The target is odorant binding protein 7 from aphids (Aphididae), a member of a family of small proteins that carry odor molecules.

Target sequence: MNMLPATVLLAVVAATILKDSDAYLSEEAIKKTQKMLKNVCSKKHSVEEEVFTDIKKGIFPENNNNIKCYFACNFKTMQMVNQKGILDKKMFKDKMTMLAPPNVLAILLPPIEQCIGNDKDTEICQSSYNFIKCAHRVDPKSLEFLPL

Starting minibinder, 93 residues: MITLKELGKGIVAFKDKDGNIVAVMYEIGGGLIFTDIKENYYKYNASEKKATDLLTDESIKIESFEELLEEMKKIISDKLDIDYDDIKVELKK

Modelled complex:
Amino acid sequence: MNMLPATVLLAVVAATILKDSDAYLSEEAIKKTQKMLKNVCSKKHSVEEEVFTDIKKGIFPENNNNIKCYFACNFKTMQMVNQKGILDKKMFKDKMTMLAPPNVLAILLPPIEQCIGNDKDTEICQSSYNFIKCAHRVDPKSLEFLPL
Amino acid sequence: MITLKELGKGIVAFKDKDGNIVAVMYEIGGGLIFTDIKENYYKYNASEKKATDLLTDESIKIESFEELLEEMKKIISDKLDIDYDDIKVELKK
Repeated sequence: MNMLPATVLLAVVAATILKDSDAYLSEEAIKKTQKMLKNVCSKKHSVEEEVFTDIKKGIFPENNNNIKCYFACNFKTMQMVNQKGILDKKMFKDKMTMLAPPNVLAILLPPIEQCIGNDKDTEICQSSYNFIKCAHRVDPKSLEFLPL
Repeated sequence: MITLKELGKGIVAFKDKDGNIVAVMYEIGGGLIFTDIKENYYKYNASEKKATDLLTDESIKIESFEELLEEMKKIISDKLDIDYDDIKVELKK
């Protein structure tokens, strides 16, 4: 009486595993996270709003250390920088796979794969900024998920 | 109570009595991010057992996930002026 057929048990286990796929951030949680990152990192690195507007247009000033370190602060806060102070492709990909909705992840994975790992000897503010510029080249839509 | 294991697969939503989400907390690998609507931001480090205010860099010692939830509710209550007992905590998956 108390044993399910093996085929039914396997189907229940499989369905449970499939239904227990990882949760990702809602649109509201993403907005709260973006606001947090901008507020935290703007306090540490003063960036004029015109610079954020320029970045949204694909204009990347090279003589503004504050915007470079602003992006490094974003990545450090979200634990995408390893203990050696290097932007880490695996950590970045793992975080986005955990947190990003599927449609957002599909946009972010190509720049993560293509743009991280090519400048490991570069200081973290500059290497973070190099990632942002490269991500824009790969797909400008990837910048829509940054706290600008 | 939401356990640390359950949290690792989801998002904690803090709601007022009207059902509005006033704060969220989620795992980022080895820690948690807390953010509320009044610019209170914390990062919890499970190895160091401390929550750091991301704006001030001041830390509080927090020994368990249960204590973390209680402390975050106290922050919401104090900073958002919401009765502690009205704050509802939900795990979203």

The site is mostly helical. It mixes hydrophobic target residues, including L25, M36, V40, M78 and L99, with polar ones such as E28, K32, N39, K44 and Q79. The binder faces it with beta strands and their connecting loops. All structures here are computed models, and all outcomes are predictions rather than measurements. Each round mutates the running best, initially the starting design, and residues belong to the binder unless assigned to the target.

## Round 1: I11E+I33E

I11E+I33E is predicted to be severely damaging. I11, on strand 1, rests against target L25, while I33, on strand 3, grazes target M36 and T77. The variant cannot be placed reliably on the target. Putting charges beside hydrophobic side chains is a plausible cause, though either mutation could be responsible.

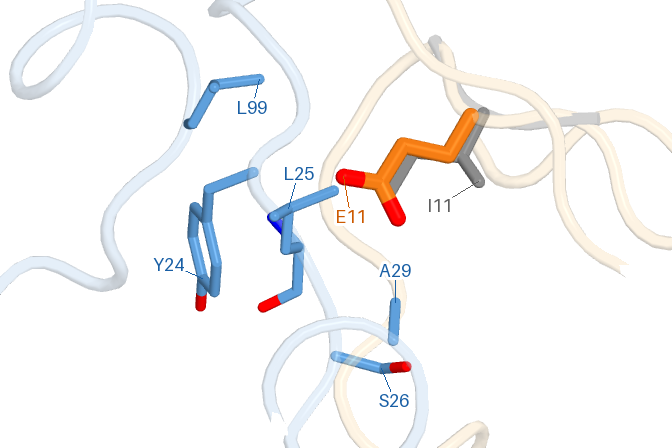
I11E on the earlier pose near target L25 and A29, with the old side chain gray, the new one orange and target residues blue. The close-ups each come from a single predicted structure, whose polar contacts are dashed; a bond that most other predictions lack is treated as absent in the text.

## Round 2: I11K+T35K+L54I

Predicted affinity decreases sharply with I11K+T35K+L54I. The original residues touch target L25, K32 and V40, respectively, and the variant yields no trustworthy complex. A lysine at strand 3 position 35 might repel target K32, and position 11 again trades hydrophobic packing for a charge.

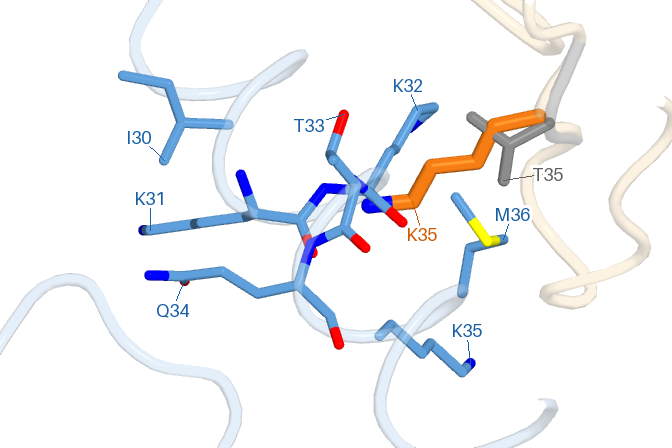
T35K on the earlier pose, near target K32, K35 and M36.

## Round 3: V22Y+E39T+L55E

V22Y+E39T+L55E brings a large decrease in predicted affinity. V22, on strand 2, only brushes target K32, but loop residue E39 hydrogen-bonds to target N39, and loop residue L55 covers target V40. Glutamate would suit that valine poorly, although the variant's placement is too uncertain to confirm this.

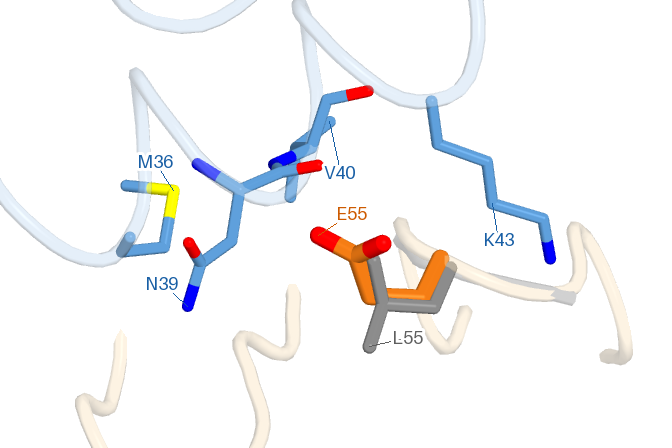
L55E on the earlier pose, near target V40 and K43.

## Round 4: K9R+I28F

K9R+I28F is predicted to be strongly damaging. R9, in a loop, gains a hydrogen bond to the backbone of target Y24. On strand 2, F28 keeps target M78 but exchanges target Q79 and K95 for L25 and T33. The binder shifts, and Y26 leaves target L25 and L99. The ring may be too bulky for the original fit.

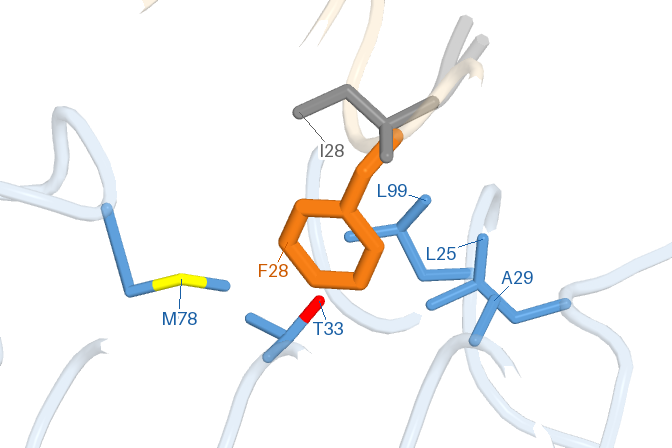
I28F near target L25, T33 and M78, with the old binder overlaid on the new pose.

## Round 5: G10V+V22Y+G29N

With G10V+V22Y+G29N, predicted affinity decreases steeply. G10 has no lasting target contact, while the G29 backbone hydrogen-bonds to target Q79. No dependable binding arrangement emerges for the variant. Glycine allows backbone angles that other residues resist, so these replacements may strain the binder itself.

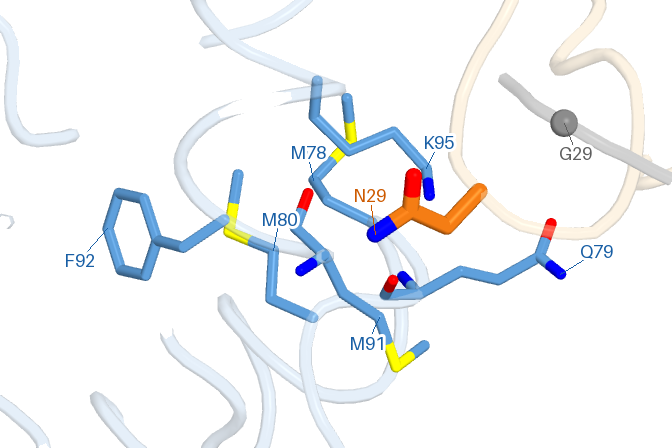
G29N on the earlier pose, near target M78, Q79 and K95.

## Round 6: Y26I+K43Q

Y26I+K43Q is predicted to be highly damaging. Y26, on strand 2, lies against target L25 and L99 and hydrogen-bonds to target T33. Isoleucine, lacking both ring and hydroxyl, keeps none of this, and the binder moves. Q43, on strand 4, retains the hydrogen bond to the target T77 backbone, making the lost tyrosine the likelier cause.

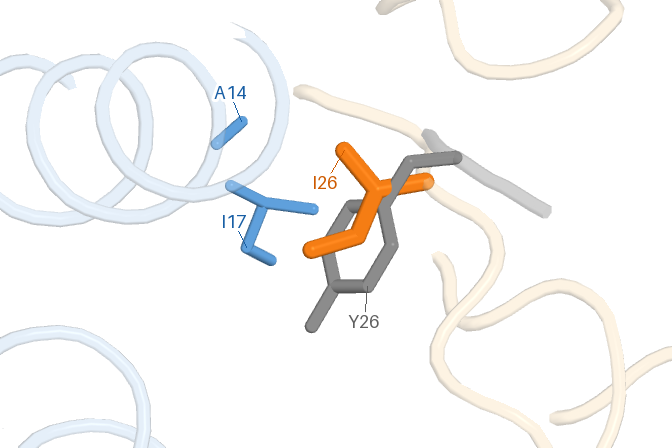
Y26I with target A14 and I17, the old binder overlaid on the new pose.

## Round 7: A23E+L55F

Predicted affinity decreases greatly for A23E+L55F. Position 23, on strand 2, has no steady target partner before or after. F55 leans on target K43 but loses leucine's backbone hydrogen bond to it, along with the packing against target V40. The binder shifts, perhaps because the ring fits poorly or because E23 disturbs the fold.

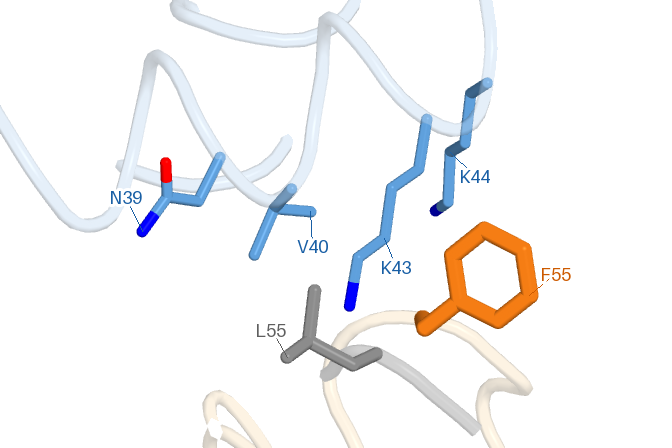
L55F beside target V40, K43 and K44.

## Round 8: E39L+L54W

E39L+L54W is predicted to be very damaging. Leucine cannot reproduce the side-chain hydrogen bond from E39 to target N39, and tryptophan may crowd the spot where loop residue L54 meets target V40. The variant has no reliable pose against which to check either idea.

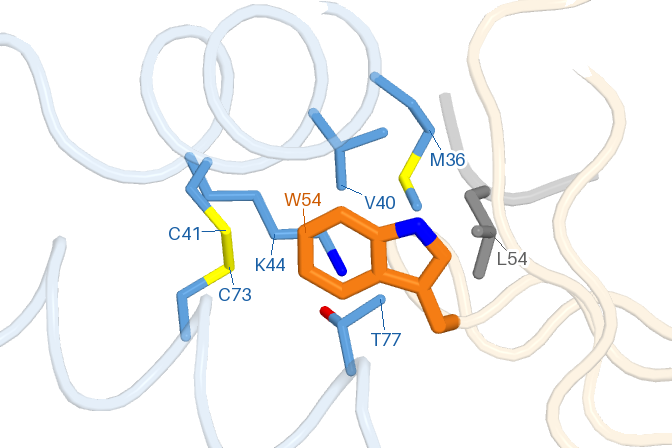
L54W on the earlier pose, near target M36, V40 and T77.

## Round 9: V24D+V89L

V24D+V89L is predicted to be advantageous and becomes the running best. On strand 2, V24 sits against target A29 and K32; D24 still touches that lysine and adds a salt bridge to it. The binder resettles, bringing I11 to target E28 and Y26 to target A29 and K32. Position 89, on strand 7, makes no steady contact, so the new charge pair is the likelier explanation.

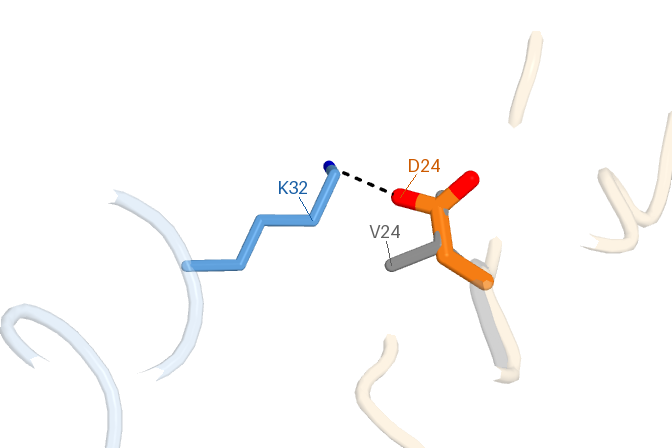
V24D beside target K32, with the old binder overlaid on the new pose.

## Round 10: A13Y+K43Q

Predicted affinity increases with A13Y+K43Q, and both mutations are carried forward. On strand 1, the short A13 has no steady partner, whereas Y13 reaches target E28 with a hydrogen bond. Q43 keeps its bond to the target T77 backbone but gives up lysine's contacts with target Q79. K43Q also appears in round 6, which strengthens the suspicion against Y26I there.

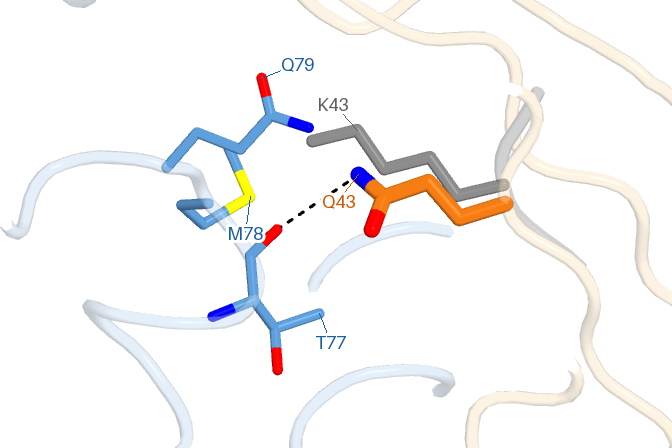
K43Q beside target T77, M78 and Q79.

## Round 11: N40Q+A51N+S59V

N40Q+A51N+S59V increases predicted affinity and joins the running best. These positions, on strands 4, 5 and 6, have no steady target contact before or after. Elsewhere, I28 gains packing against target L25 and L99, and L32 against target Q79, while I33 leaves target M36. The effect may be indirect; the contacts do not explain how it arises.

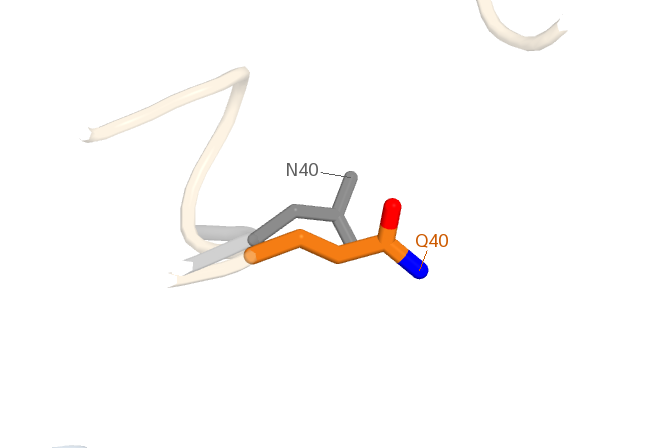
N40Q, with no target residue near enough to draw.

## Round 12: L32D+L55A

L32D+L55A is predicted to be tolerated, leaving the running best unchanged. On strand 3, D32 swaps packing against target Q79 for a salt bridge with target K95. A55 loses leucine's contacts with target V40 and K43. A gain may offset a loss, or both changes may matter little.

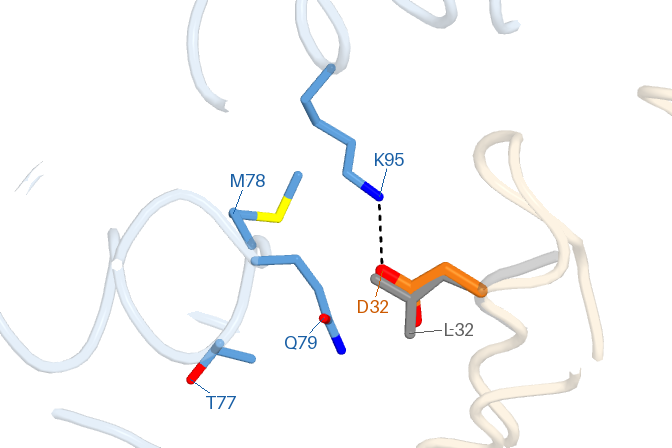
L32D near target Q79 and K95.

## Round 13: G30S+L54I

Predicted affinity decreases with G30S+L54I. Loop residue S30 meets target M98 more fully than glycine does, and I54 preserves leucine's contacts with target V40, T77 and K44. These local contacts do not explain the decrease, though K9 separately loses its hold on target D22 and Y24.

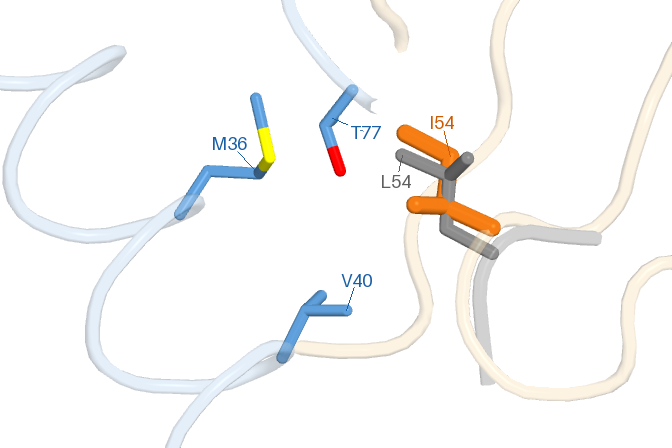
L54I beside target M36, V40 and T77.

## Round 14: K9D+Q43H+K92L

K9D+Q43H+K92L is predicted to be damaging. K9 lies along target S21, D22 and Y24, and D9 loses these contacts, possibly repelled by the target's aspartate. H43 touches target Q79 but lacks the hydrogen bonds Q43 now makes to target T77 and Q79. On strand 7, K92L removes a salt bridge with target E28. Any of these losses could contribute.

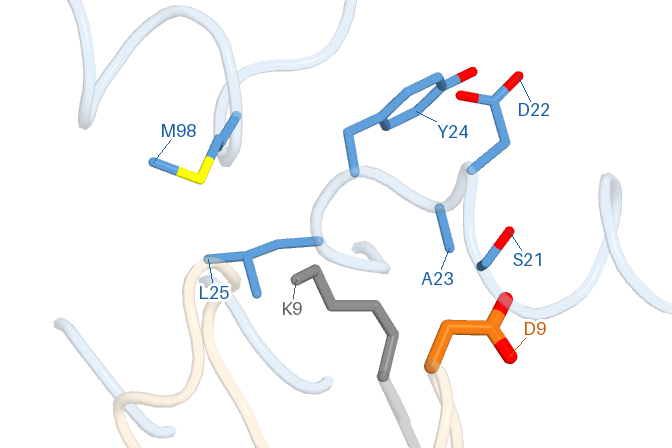
K9D near target S21, D22 and Y24.

## Round 15: L54T+K92L

L54T+K92L decreases predicted affinity. The smaller T54 still touches target V40 but loses target T77 and the backbone hydrogen bond to target K44. L92 again cannot pair with target E28, and I28 comes away from target L25 and L99. Thinner hydrophobic packing may account for part of the decrease.

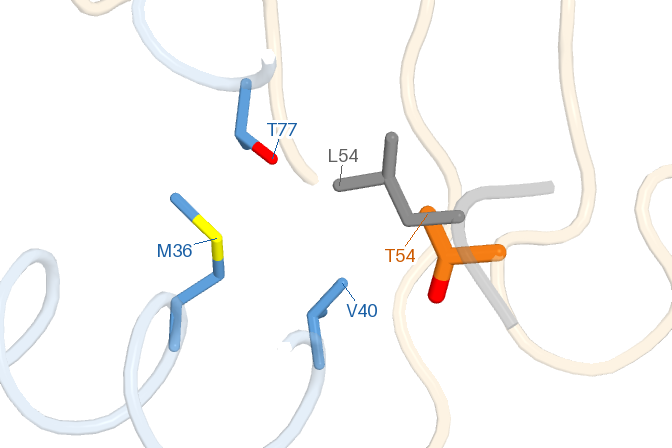
L54T beside target M36, V40 and T77.

## Round 16: D24V+I28L

D24V+I28L is predicted to be damaging. Restoring valine removes the salt bridge to target K32, while L28 keeps isoleucine's partners, target L25, M78 and L99. K9 also slips off target D22 and Y24. Together with round 9, this suggests that the charge at position 24 matters, though neither round isolates it.

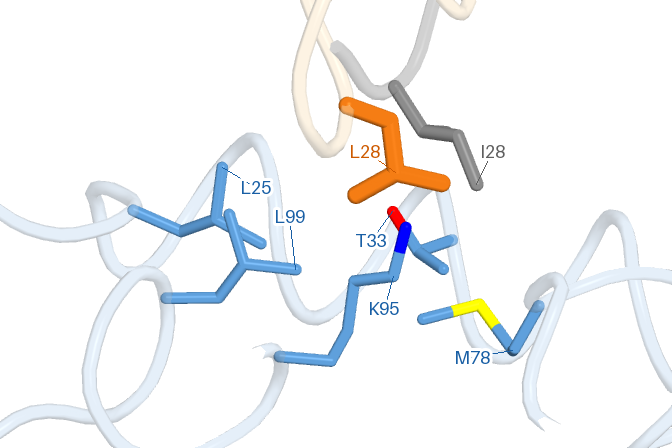
I28L among target L25, M78 and L99.

## Round 17: K9R+K93F

Predicted affinity is about the same with K9R+K93F, which is not carried forward. R9 trades lysine's contacts for packing against target A23 and a hydrogen bond to its backbone. The terminal K93 only skims target D22, so F93 has little to lose. A long, positive side chain at position 9 seems able to engage this target loop in different ways.

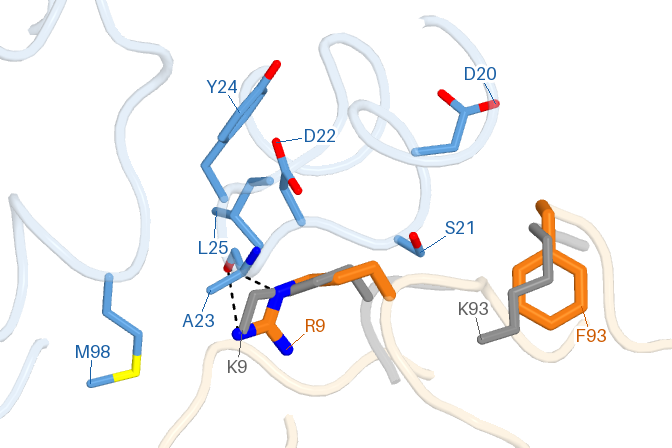
K9R+K93F with target D22, A23 and Y24.

## Round 18: K9R+K92Q

K9R+K92Q is predicted to be tolerated, and the running best stands. R9 again engages target A23, while Q92 keeps only a glancing contact with target E28. That salt bridge, also absent in round 17, therefore looks dispensable, at least alongside R9.

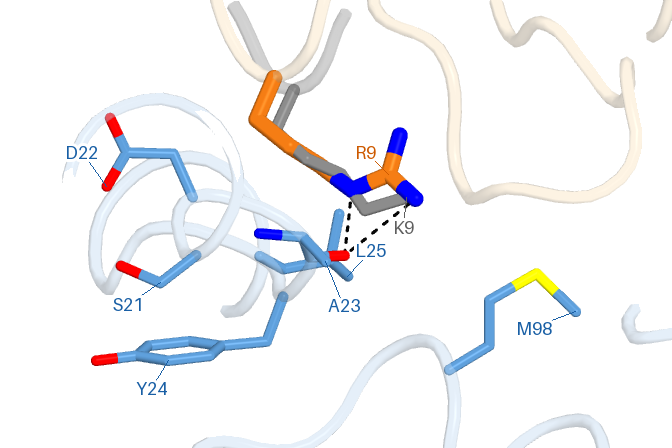
K9R near target D22, A23 and Y24.

## The overall best design

The best design comes from round 11 and carries A13Y+V24D+N40Q+K43Q+A51N+S59V+V89L. Its predicted affinity is far higher than that of the starting design, and its interface is modelled with confidence.

Final sequence: MITLKELGKGIVYFKDKDGNIVADMYEIGGGLIFTDIKEQYYQYNASEKKNTDLLTDEVIKIESFEELLEEMKKIISDKLDIDYDDIKLELKK

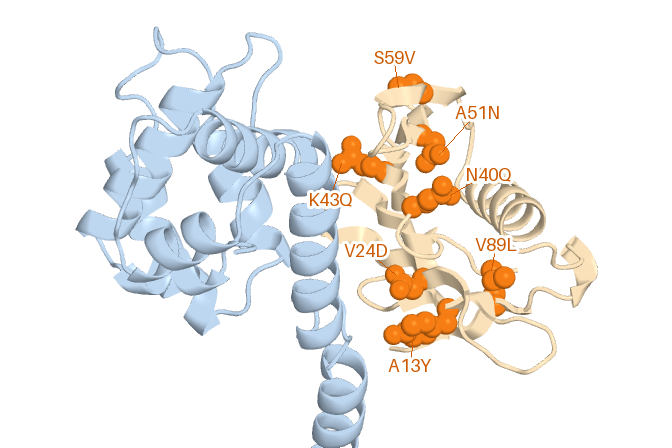
The final complex, with the target pale blue, the binder pale orange and side chains that differ from the start as orange spheres.

## What this target wants

The predictions favor a hydrophobic and aromatic center. I11 and Y26 cover target A29 and K32, with Y26 also hydrogen-bonding to target T33. I28 fits among target L25, M78 and L99. F34 and Y41, never mutated here, cover target M36, and leucines at 54 and 55 meet target V40.

Around that center, they favor matched polar partners: an acid at 24 for target K32, a tyrosine at 13 reaching target E28, a hydrogen-bond donor at 43 for the target T77 backbone, and lysine or arginine at 9 for the target loop around A23. E39 and D57 pair with target K35 and K44, while the charge at 92 appears optional.

The predictions argue against charges at 11, large rings at 28, 54 or 55, an acid at 9, and replacing Y26, L54 or the glycines at 10, 29 and 30. Because every round combines mutations, each of these single-position preferences remains an inference.